# Editing a minibinder against MIX23

The target was Protein MIX23 from Endopterygota.

Target sequence: MMICPDFLEFQDNLKKMRILDDKIVYALNTSIPTESFKNKVDATSACQDLHAQIQKGHTERESVIKNCILATAESVKNLKAAKEANPNDFEILKNLKAEQKKLRLLQTEISVEEVIREKTNKLFTEKCRSYFKPDTL

Starting binder: SNLTRAELEELLPFIQADLEEVIEDELAEIAAAGGGPESTPAGLAAKRERDLRDLDKFMRILHPAVFQ

Folding the sequences together gives this model.
């Protein structure tokens, strides 16, 4: 079980998961009428389905990101303990700094995720508000 | 999902303290390198405030209530 590989591999996996938002944006722009008087039941059903996909996908990504942060933090904690036990071991210090940098980069990654989710939710609300008003948006 | 609420609540103060340490290390590197607007006392102070504010937001996102 590789929860949190190196940062570049983690970032690539996250990019693949974020394709969902591209597909949601496409569906919202092509399948949900903005000024049409077409069949309201079809649009309502589509909005319900897209809302469910958004909630599932965003929850899964949030979990992946947070678990990686927590695993990296545990690694930093263990490396600080190792440094206390072996203060002259340069390899421990080098590994500690690398994991601290990874944690710092993960901090910025969660901010990026918030921006992406806000953009998707805003478009969903704009396209679907007259057909479906979910409790979580 | 592997961490209990109690384990998360103990780890959160550690994460915050560690990231504050990293932020200070980054500021020291900027000051030592010199050059550019962030290396001045006003620039370093502005960056510290911004980064600590971002850290506070990050810690709120990690709050245990999100894992209910």
């Amino acid at each position: 079980m590789m929860i949190c590989p190196d940062f570049l591999e983690f970032q690539d996996n996250l990019k693949k998961m974020r394709i969902l938002d591209d597909k949601i944006v496409y569906a919202l722009n092509t399948s949900i009428p903005t000024e049409s008087f077409k069949n309201k039941v079809d649009a309502t059903s589509a909005c319900q389905d897209l809302h469910a996909q958004i909630q599932k996908g965003h929850t899964e990504r949030e979990s992946v990101i947070k678990n990686c942060i927590l695993a990296t933090a545990e690694s930093v904690k263990n490396l600080k303990a190792a440094k206390e036990a072996n203060p002259n071991d340069f390899e421990i210090l080098k590994n500690l700094k690398a994991e601290q940098k990874k944690l710092r980069l993960l901090q910025t990654e969660i901010s990026v995720e918030e921006v992406i989710r806000e953009k998707t939710n805003k478009l969903f609300t704009e396209k679907c508000r007259s057909y479906f008003k979910p409790d979580t948006l | 999902s592997n961490l209990t609420r109690a384990e998360l609540e103990e780890l959160l103060p550690f994460i915050q303290a560690d990231l504050e340490e990293v932020i200070e290390d980054e500021l020291a590197e900027i000051a030592a390198a010199g050059g550019g607007p962030e290396s001045t006392p006003a620039g370093l102070a502005a960056k510290r405030e911004r980064d600590l504010r971002d850290l506070d937001k990050f810690m709120r996102i990690l709050h245990p209530a999100v894992f209910q």

All structures and binding outcomes here were computed from modeled complexes, not measured.

## Asp18His, Glu21Val, Phe58Tyr and Phe67Arg

With these edits, predicted binding was severely impaired relative to the starting design, the initial incumbent. The variant could not be reliably placed on the target. Binder Asp18 and Glu21 had formed salt bridges with target Lys80 and hydrogen bonds with Gln100, so removing both acids may have mattered. Binder Phe58 and Phe67 had also provided packing.

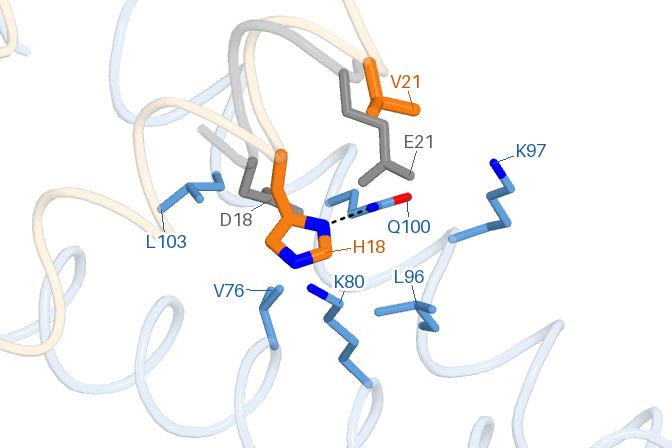
Asp18His and Glu21Val near target Lys80 and Gln100, with old side chains gray, new ones orange and target residues blue. Throughout, dashed lines are the polar contacts of just the one model drawn; only those that persist from model to model count as bonds in the text.

## Leu19Trp, Ile23Trp, Asp51Tyr and Phe58Ile

This mutant was expected to bind less avidly than the incumbent. Binder Trp19 and Ile58 kept their predecessors' packing partners, but Trp23 lost hold of target Arg104, and the salt bridges to that arginine from binder residues 26 and 51 disappeared. New contacts around target Glu114 apparently did not compensate.

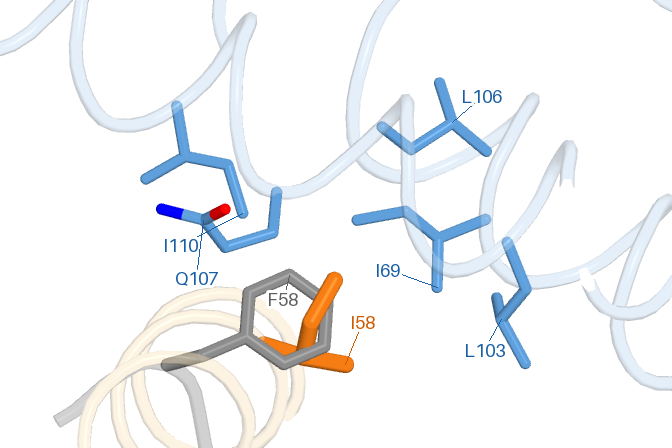
Phe58Ile with target Ile69, Gln107 and Ile110.

## Val22Leu

This edit reduced predicted engagement of the target. Like valine, the leucine packed against target Gln100 and Arg104, but neighboring binder Glu21 lost its hydrogen bond to Gln100. The longer side chain may have crowded this spot on the first helix.

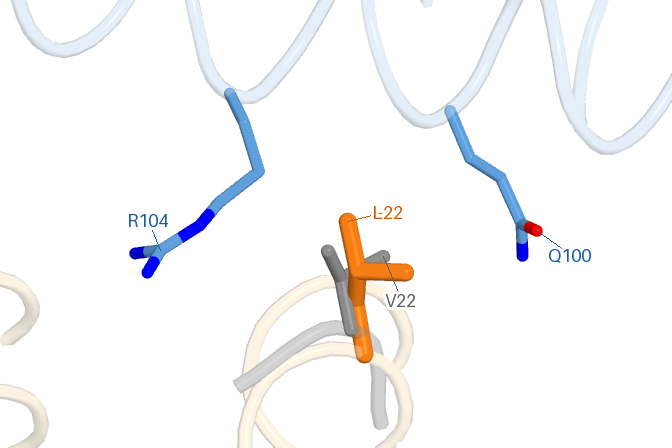
Val22Leu with target Gln100 and Arg104.

## Ser1Tyr, Glu21Ser, Glu26Trp and Asp51Trp

This combination greatly impaired modeled binding. At the binder's tip, Tyr1 gained packing and a hydrogen bond to target Glu74. The other edits, however, removed salt bridges to target Lys80 and Arg104. Tryptophan can lie against an arginine, as binder Trp26 did, but cannot balance its charge.

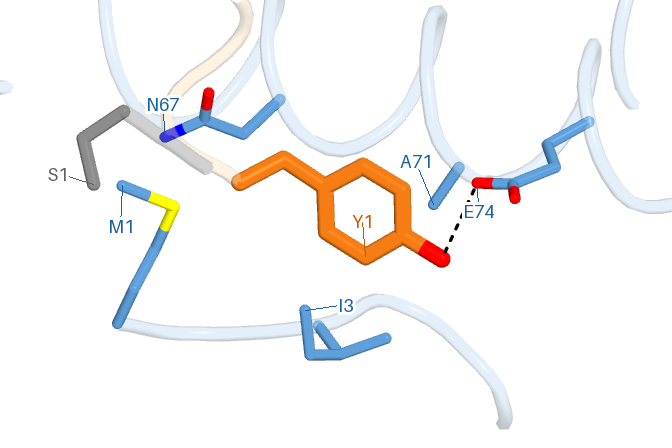
Ser1Tyr near target Ile3, Ala71 and Glu74, with the old binder laid onto the new pose.

## Ile61Asp

This variant was predicted to engage the target more strongly and became the incumbent. On the binder's second helix, Ile61 had packed against target Ile110 and Glu114, and its backbone had hydrogen-bonded to Lys66. Aspartate gave these up and sat near the like charge of Glu114, so its contacts did not explain the gain.

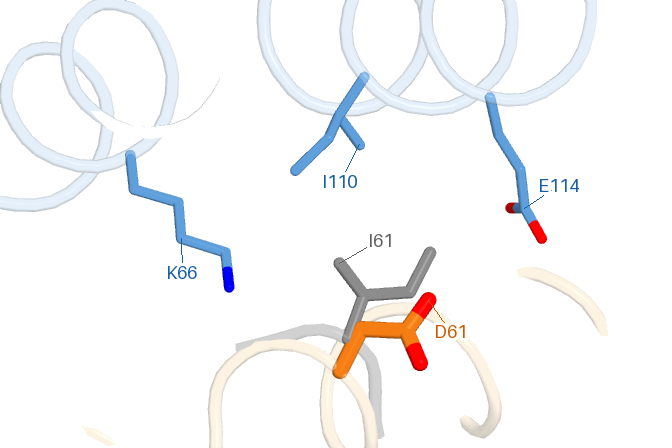
Ile61Asp with target Lys66, Ile110 and Glu114.

## Asp18Trp, Glu21Ser, Ile23Gln and Glu26Trp

In the models, this binder fell far short of the incumbent. No dependable binding arrangement emerged. The edits stripped acids that had paired with target Lys80 and Arg104, a plausible cause, though none was isolated.

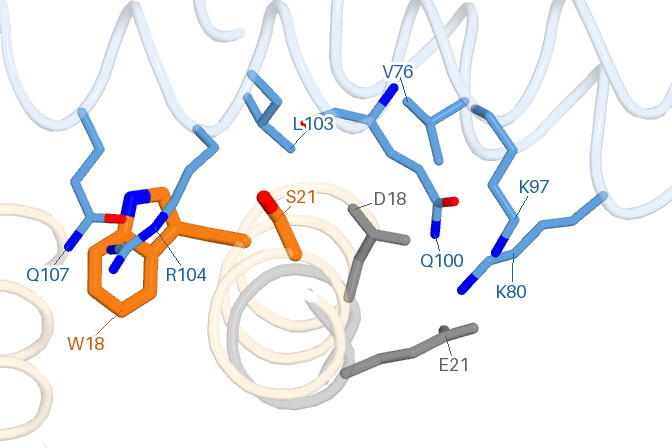
Asp18Trp and Glu21Ser near target Lys80 and Gln100, with the variant laid onto the earlier design's pose.

## Ile15Leu, Asp18Gly, Glu21Arg and Phe58His

Binding-wise, this variant was predicted to be badly impaired. Binder Gly18 and Arg21 could not supply the former salt bridges to target Lys80, and glycine also tends to destabilize helices. Binder Leu15 shifted from target Ala73 to Ile69 and Leu103, while His58 gained a hydrogen bond to target Gln107 but stopped packing against Ile69.

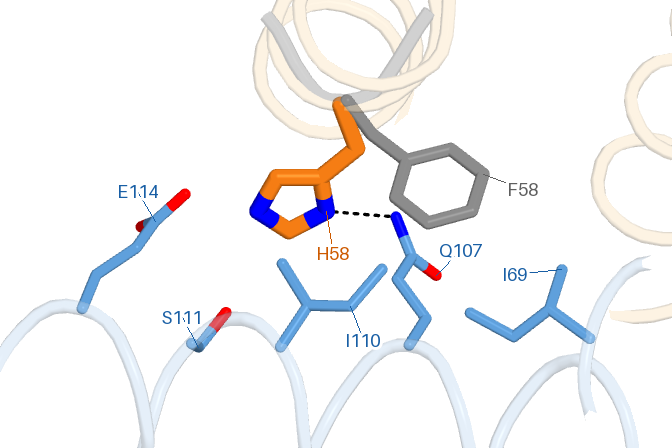
Phe58His with target Ile69, Gln107 and Ile110.

## Leu3Ile, Glu21Asn, Glu26Asp and Phe58Leu

This mutant was expected to bind far less avidly than the incumbent. Its placement was too uncertain to read contacts from. The edits looked conservative, but they neutralized a partner of target Lys80, shortened a partner of Arg104 and removed the ring beside Ile69 and Ile110.

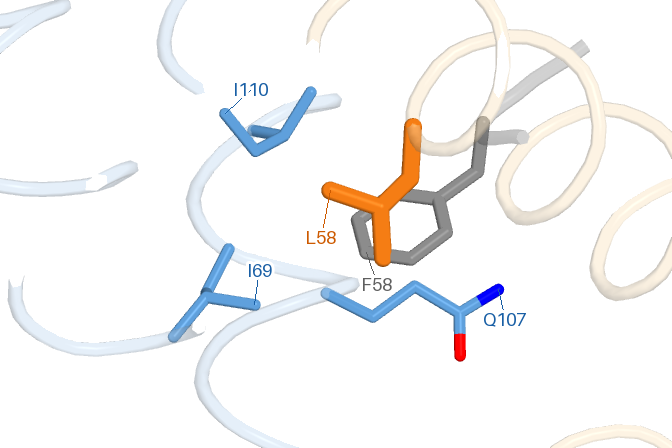
Phe58Leu with target Ile69, Gln107 and Ile110.

## Leu3Lys, Pro13Ala, Ser39Ala and His63Arg

Together these edits improved predicted engagement, and all were carried forward in the new incumbent. In the binder's opening loop, Leu3 had only grazed the target, whereas Lys3 formed a salt bridge with target Glu74. The other positions made no lasting contact before or after. Replacing proline may have steadied the first helix, but no edit could be credited individually.

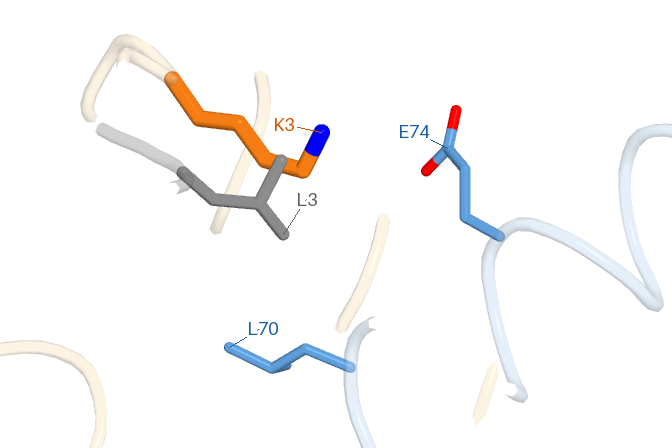
Leu3Lys with target Leu70 and Glu74.

## Glu20Lys

This charge reversal did not appreciably move predicted binding, and the incumbent stayed. Neither side chain held a contact with the target, which probably explained the tolerance.

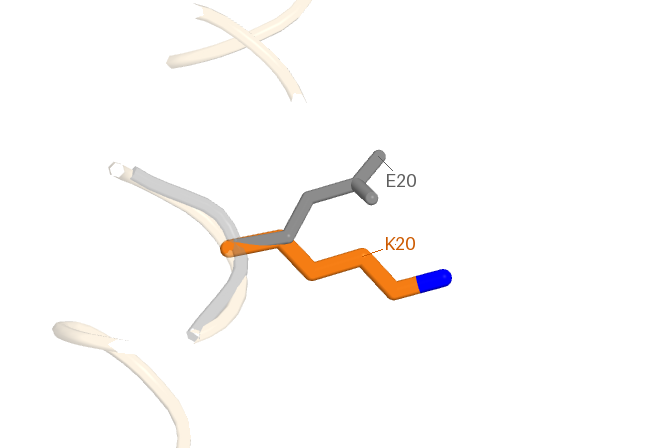
Glu20Lys, with no target residue close enough to draw.

## Leu11Gln, Phe14Lys, Asp51Phe and Leu55Val

This variant engaged the target much less strongly in the models. Binder Leu11 had covered target Leu70 and Ala73, and Phe14 had lain against Val76, Lys77 and Lys80. Their polar replacements gave up nearly all that packing, and lysine may have been repelled by the target's own lysines. Binder Phe51 also forfeited the salt bridge to target Arg104, while position 55 remained peripheral.

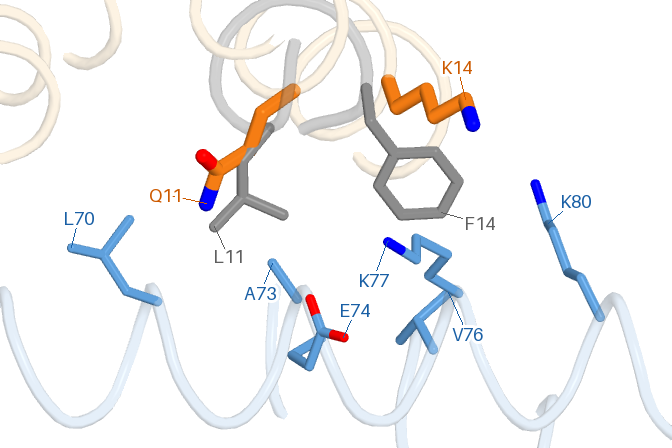
Phe14Lys and Leu11Gln near target Leu70, Ala73, Val76, Lys77 and Lys80.

## Ile23Glu, Glu26Trp, Leu62Phe and Ala65Tyr

This binder was predicted to perform like the incumbent and was not kept. Binder Trp26 lost contact with target Arg104, but Glu23 took over the salt bridge, suggesting that the acid could be relocated. Binder Phe62 packed more broadly, and Tyr65 hydrogen-bonded to target Glu114 and Arg117. Salt bridges to target Lys77 and Glu114 were lost, perhaps offsetting those additions.

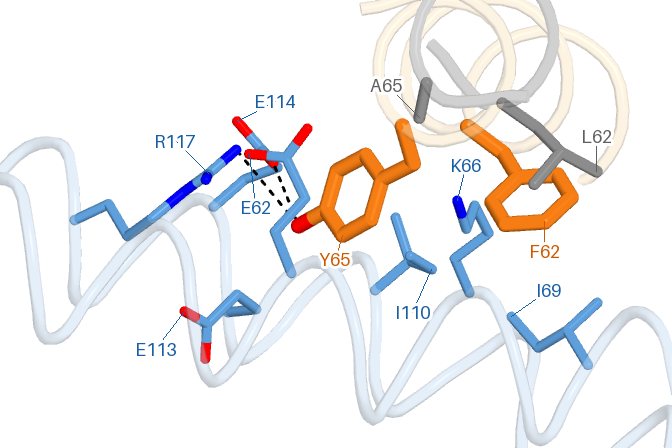
Ala65Tyr and Leu62Phe near target Lys66, Ile69, Glu114 and Arg117.

## Glu49Lys

Predicted binding was essentially unchanged, so the incumbent remained. This position on the second helix had no steady target partner with either charge.

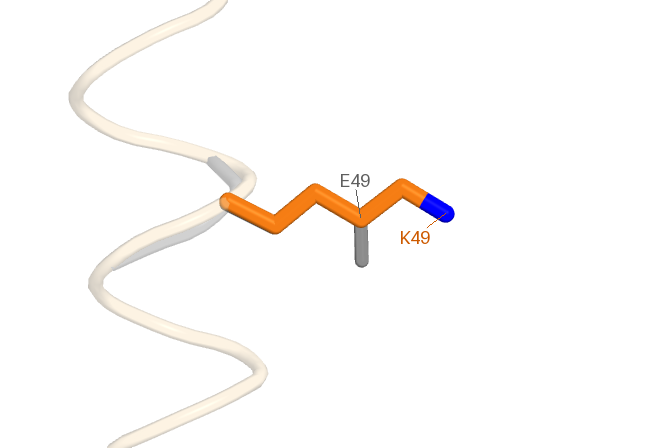
Glu49Lys, with no target residue near enough to show.

## Ile23Tyr, Glu26Trp, Phe58Met and Leu62Phe

This mutant was expected to bind much more weakly than the incumbent. The binder shifted, with Met58 and Phe62 leaving target Ile69 for the area around Glu62. Binder residues 26 and 51 both lost their salt bridges to target Arg104, and Tyr23 offered no substitute acid. Glu26Trp and Leu62Phe had been tolerated in another combination, so context appeared to matter.

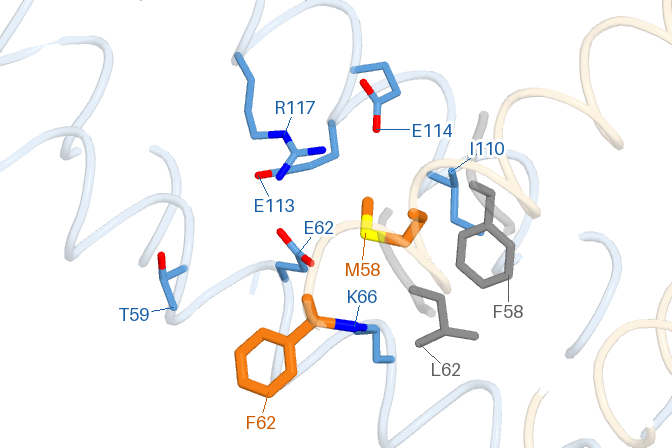
Phe58Met and Leu62Phe near target Glu62, Lys66 and Ile110, with the old binder laid onto the new pose.

## Lys3Glu

Predicted engagement was comparable to the incumbent's, and the edit was not adopted. The salt bridge to target Glu74 vanished, as did binder Glu10's bridge to target Lys77. This suggested that Lys3's charge pairing was not the main source of the earlier gain.

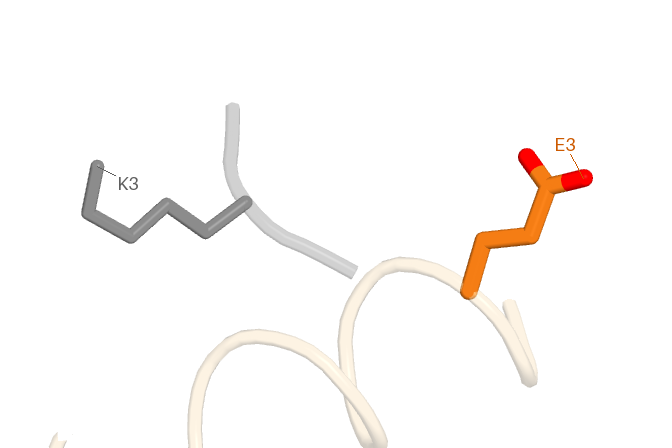
Lys3Glu, with the old binder laid onto the new pose and no target residue close enough to draw.

## Glu10Tyr

This swap left modeled binding about where it was, and the incumbent held. Tyrosine merely brushed target Lys77, where glutamate had formed a salt bridge. That pairing therefore looked dispensable, as exposed salt bridges often are.

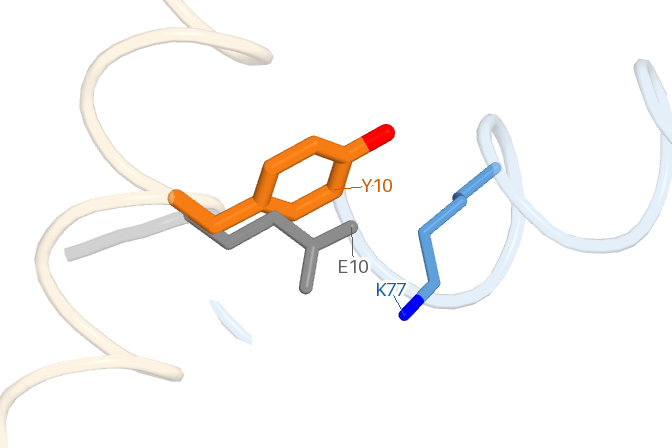
Glu10Tyr with target Lys77.

## Asp18Glu, Leu19Phe, Glu21Pro and Asp51Tyr

This variant was predicted to engage the target less strongly than the incumbent. Binder Glu18 preserved the bonds to target Lys80 and Gln100, and Phe19 extended its packing to target Gln107. But Pro21 and Tyr51 gave up salt bridges to target Lys80 and Arg104, respectively, and proline may have distorted the helix.

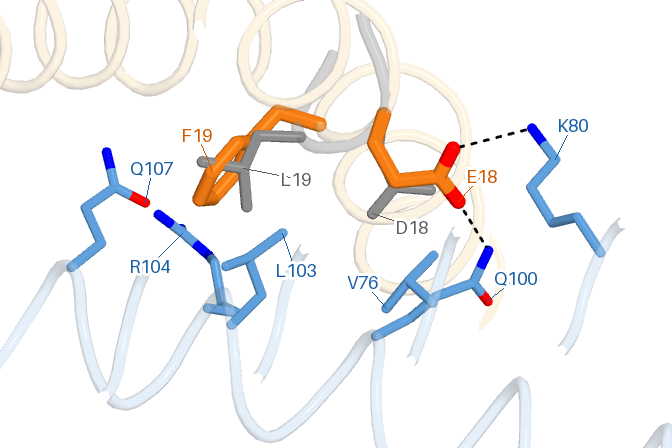
Asp18Glu and Leu19Phe near target Lys80, Gln100, Leu103 and Arg104.

## Glu21Ala, Ile23Met, Glu26Leu and Phe58Met

In the predictions, this binder greatly underperformed the incumbent. The models settled on no trustworthy complex. Acids facing target Lys80 and Arg104 had been removed along with the binder's Phe58 ring, so the likely causes could not be separated.

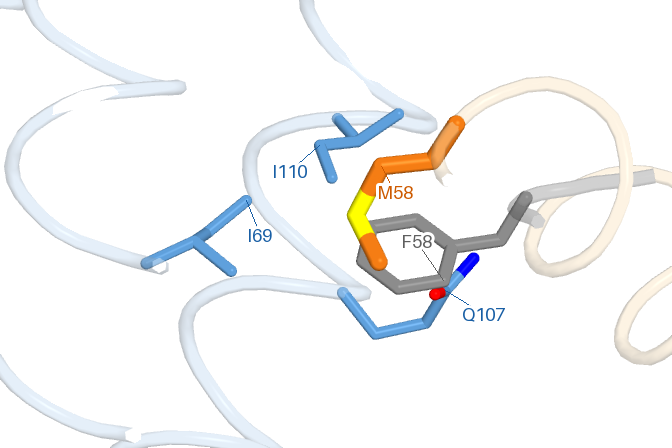
Phe58Met with target Ile69, Gln107 and Ile110.

## What the target wants

The best design carried Leu3Lys, Pro13Ala, Ser39Ala, Ile61Asp and His63Arg. It had a confidently modeled interface and better predicted binding than the start.

Final binder: SNKTRAELEELLAFIQADLEEVIEDELAEIAAAGGGPEATPAGLAAKRERDLRDLDKFMRDLRPAVFQ

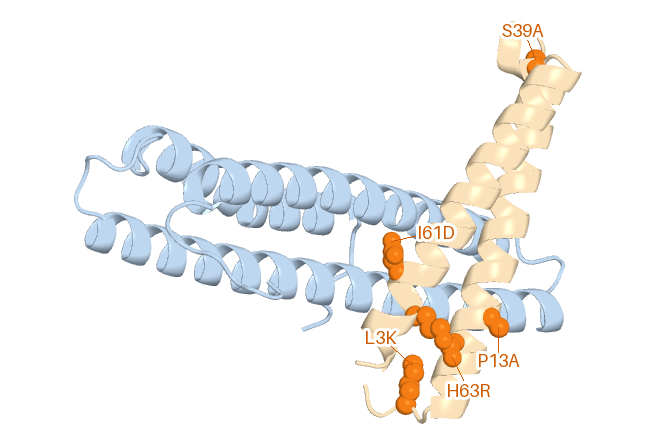
The whole final complex, with the target pale blue, the binder pale orange and side chains that differ from the start as orange spheres.

The predictions favor acids facing the target's basic residues: binder Asp18 and Glu21 at Lys80, Asp25 at Lys97, and Glu26 and Asp51 at Arg104. Every variant that replaced Asp18, Glu21 or Asp51 fared worse, though always alongside other edits. Losing Glu26 was tolerated only in the variant where Glu23 supplied another acid.

They also favor hydrophobic packing from binder Leu11, Phe14, Ile15 and Leu19 across target Leu70, Ala73, Val76 and Leu103, and from binder Phe58 against target Ile69 and Ile110. No combination that replaced Phe58 matched the incumbent. On the binder, position 22 preferred valine to leucine, and position 61 preferred aspartate to isoleucine for unclear reasons. Positions 3, 10, 20 and 49 tolerated the single edits tried.

The models argue against trading the central acids for bulky rings without replacing their charge, making the hydrophobic face polar, or assuming that extra contacts mean tighter binding.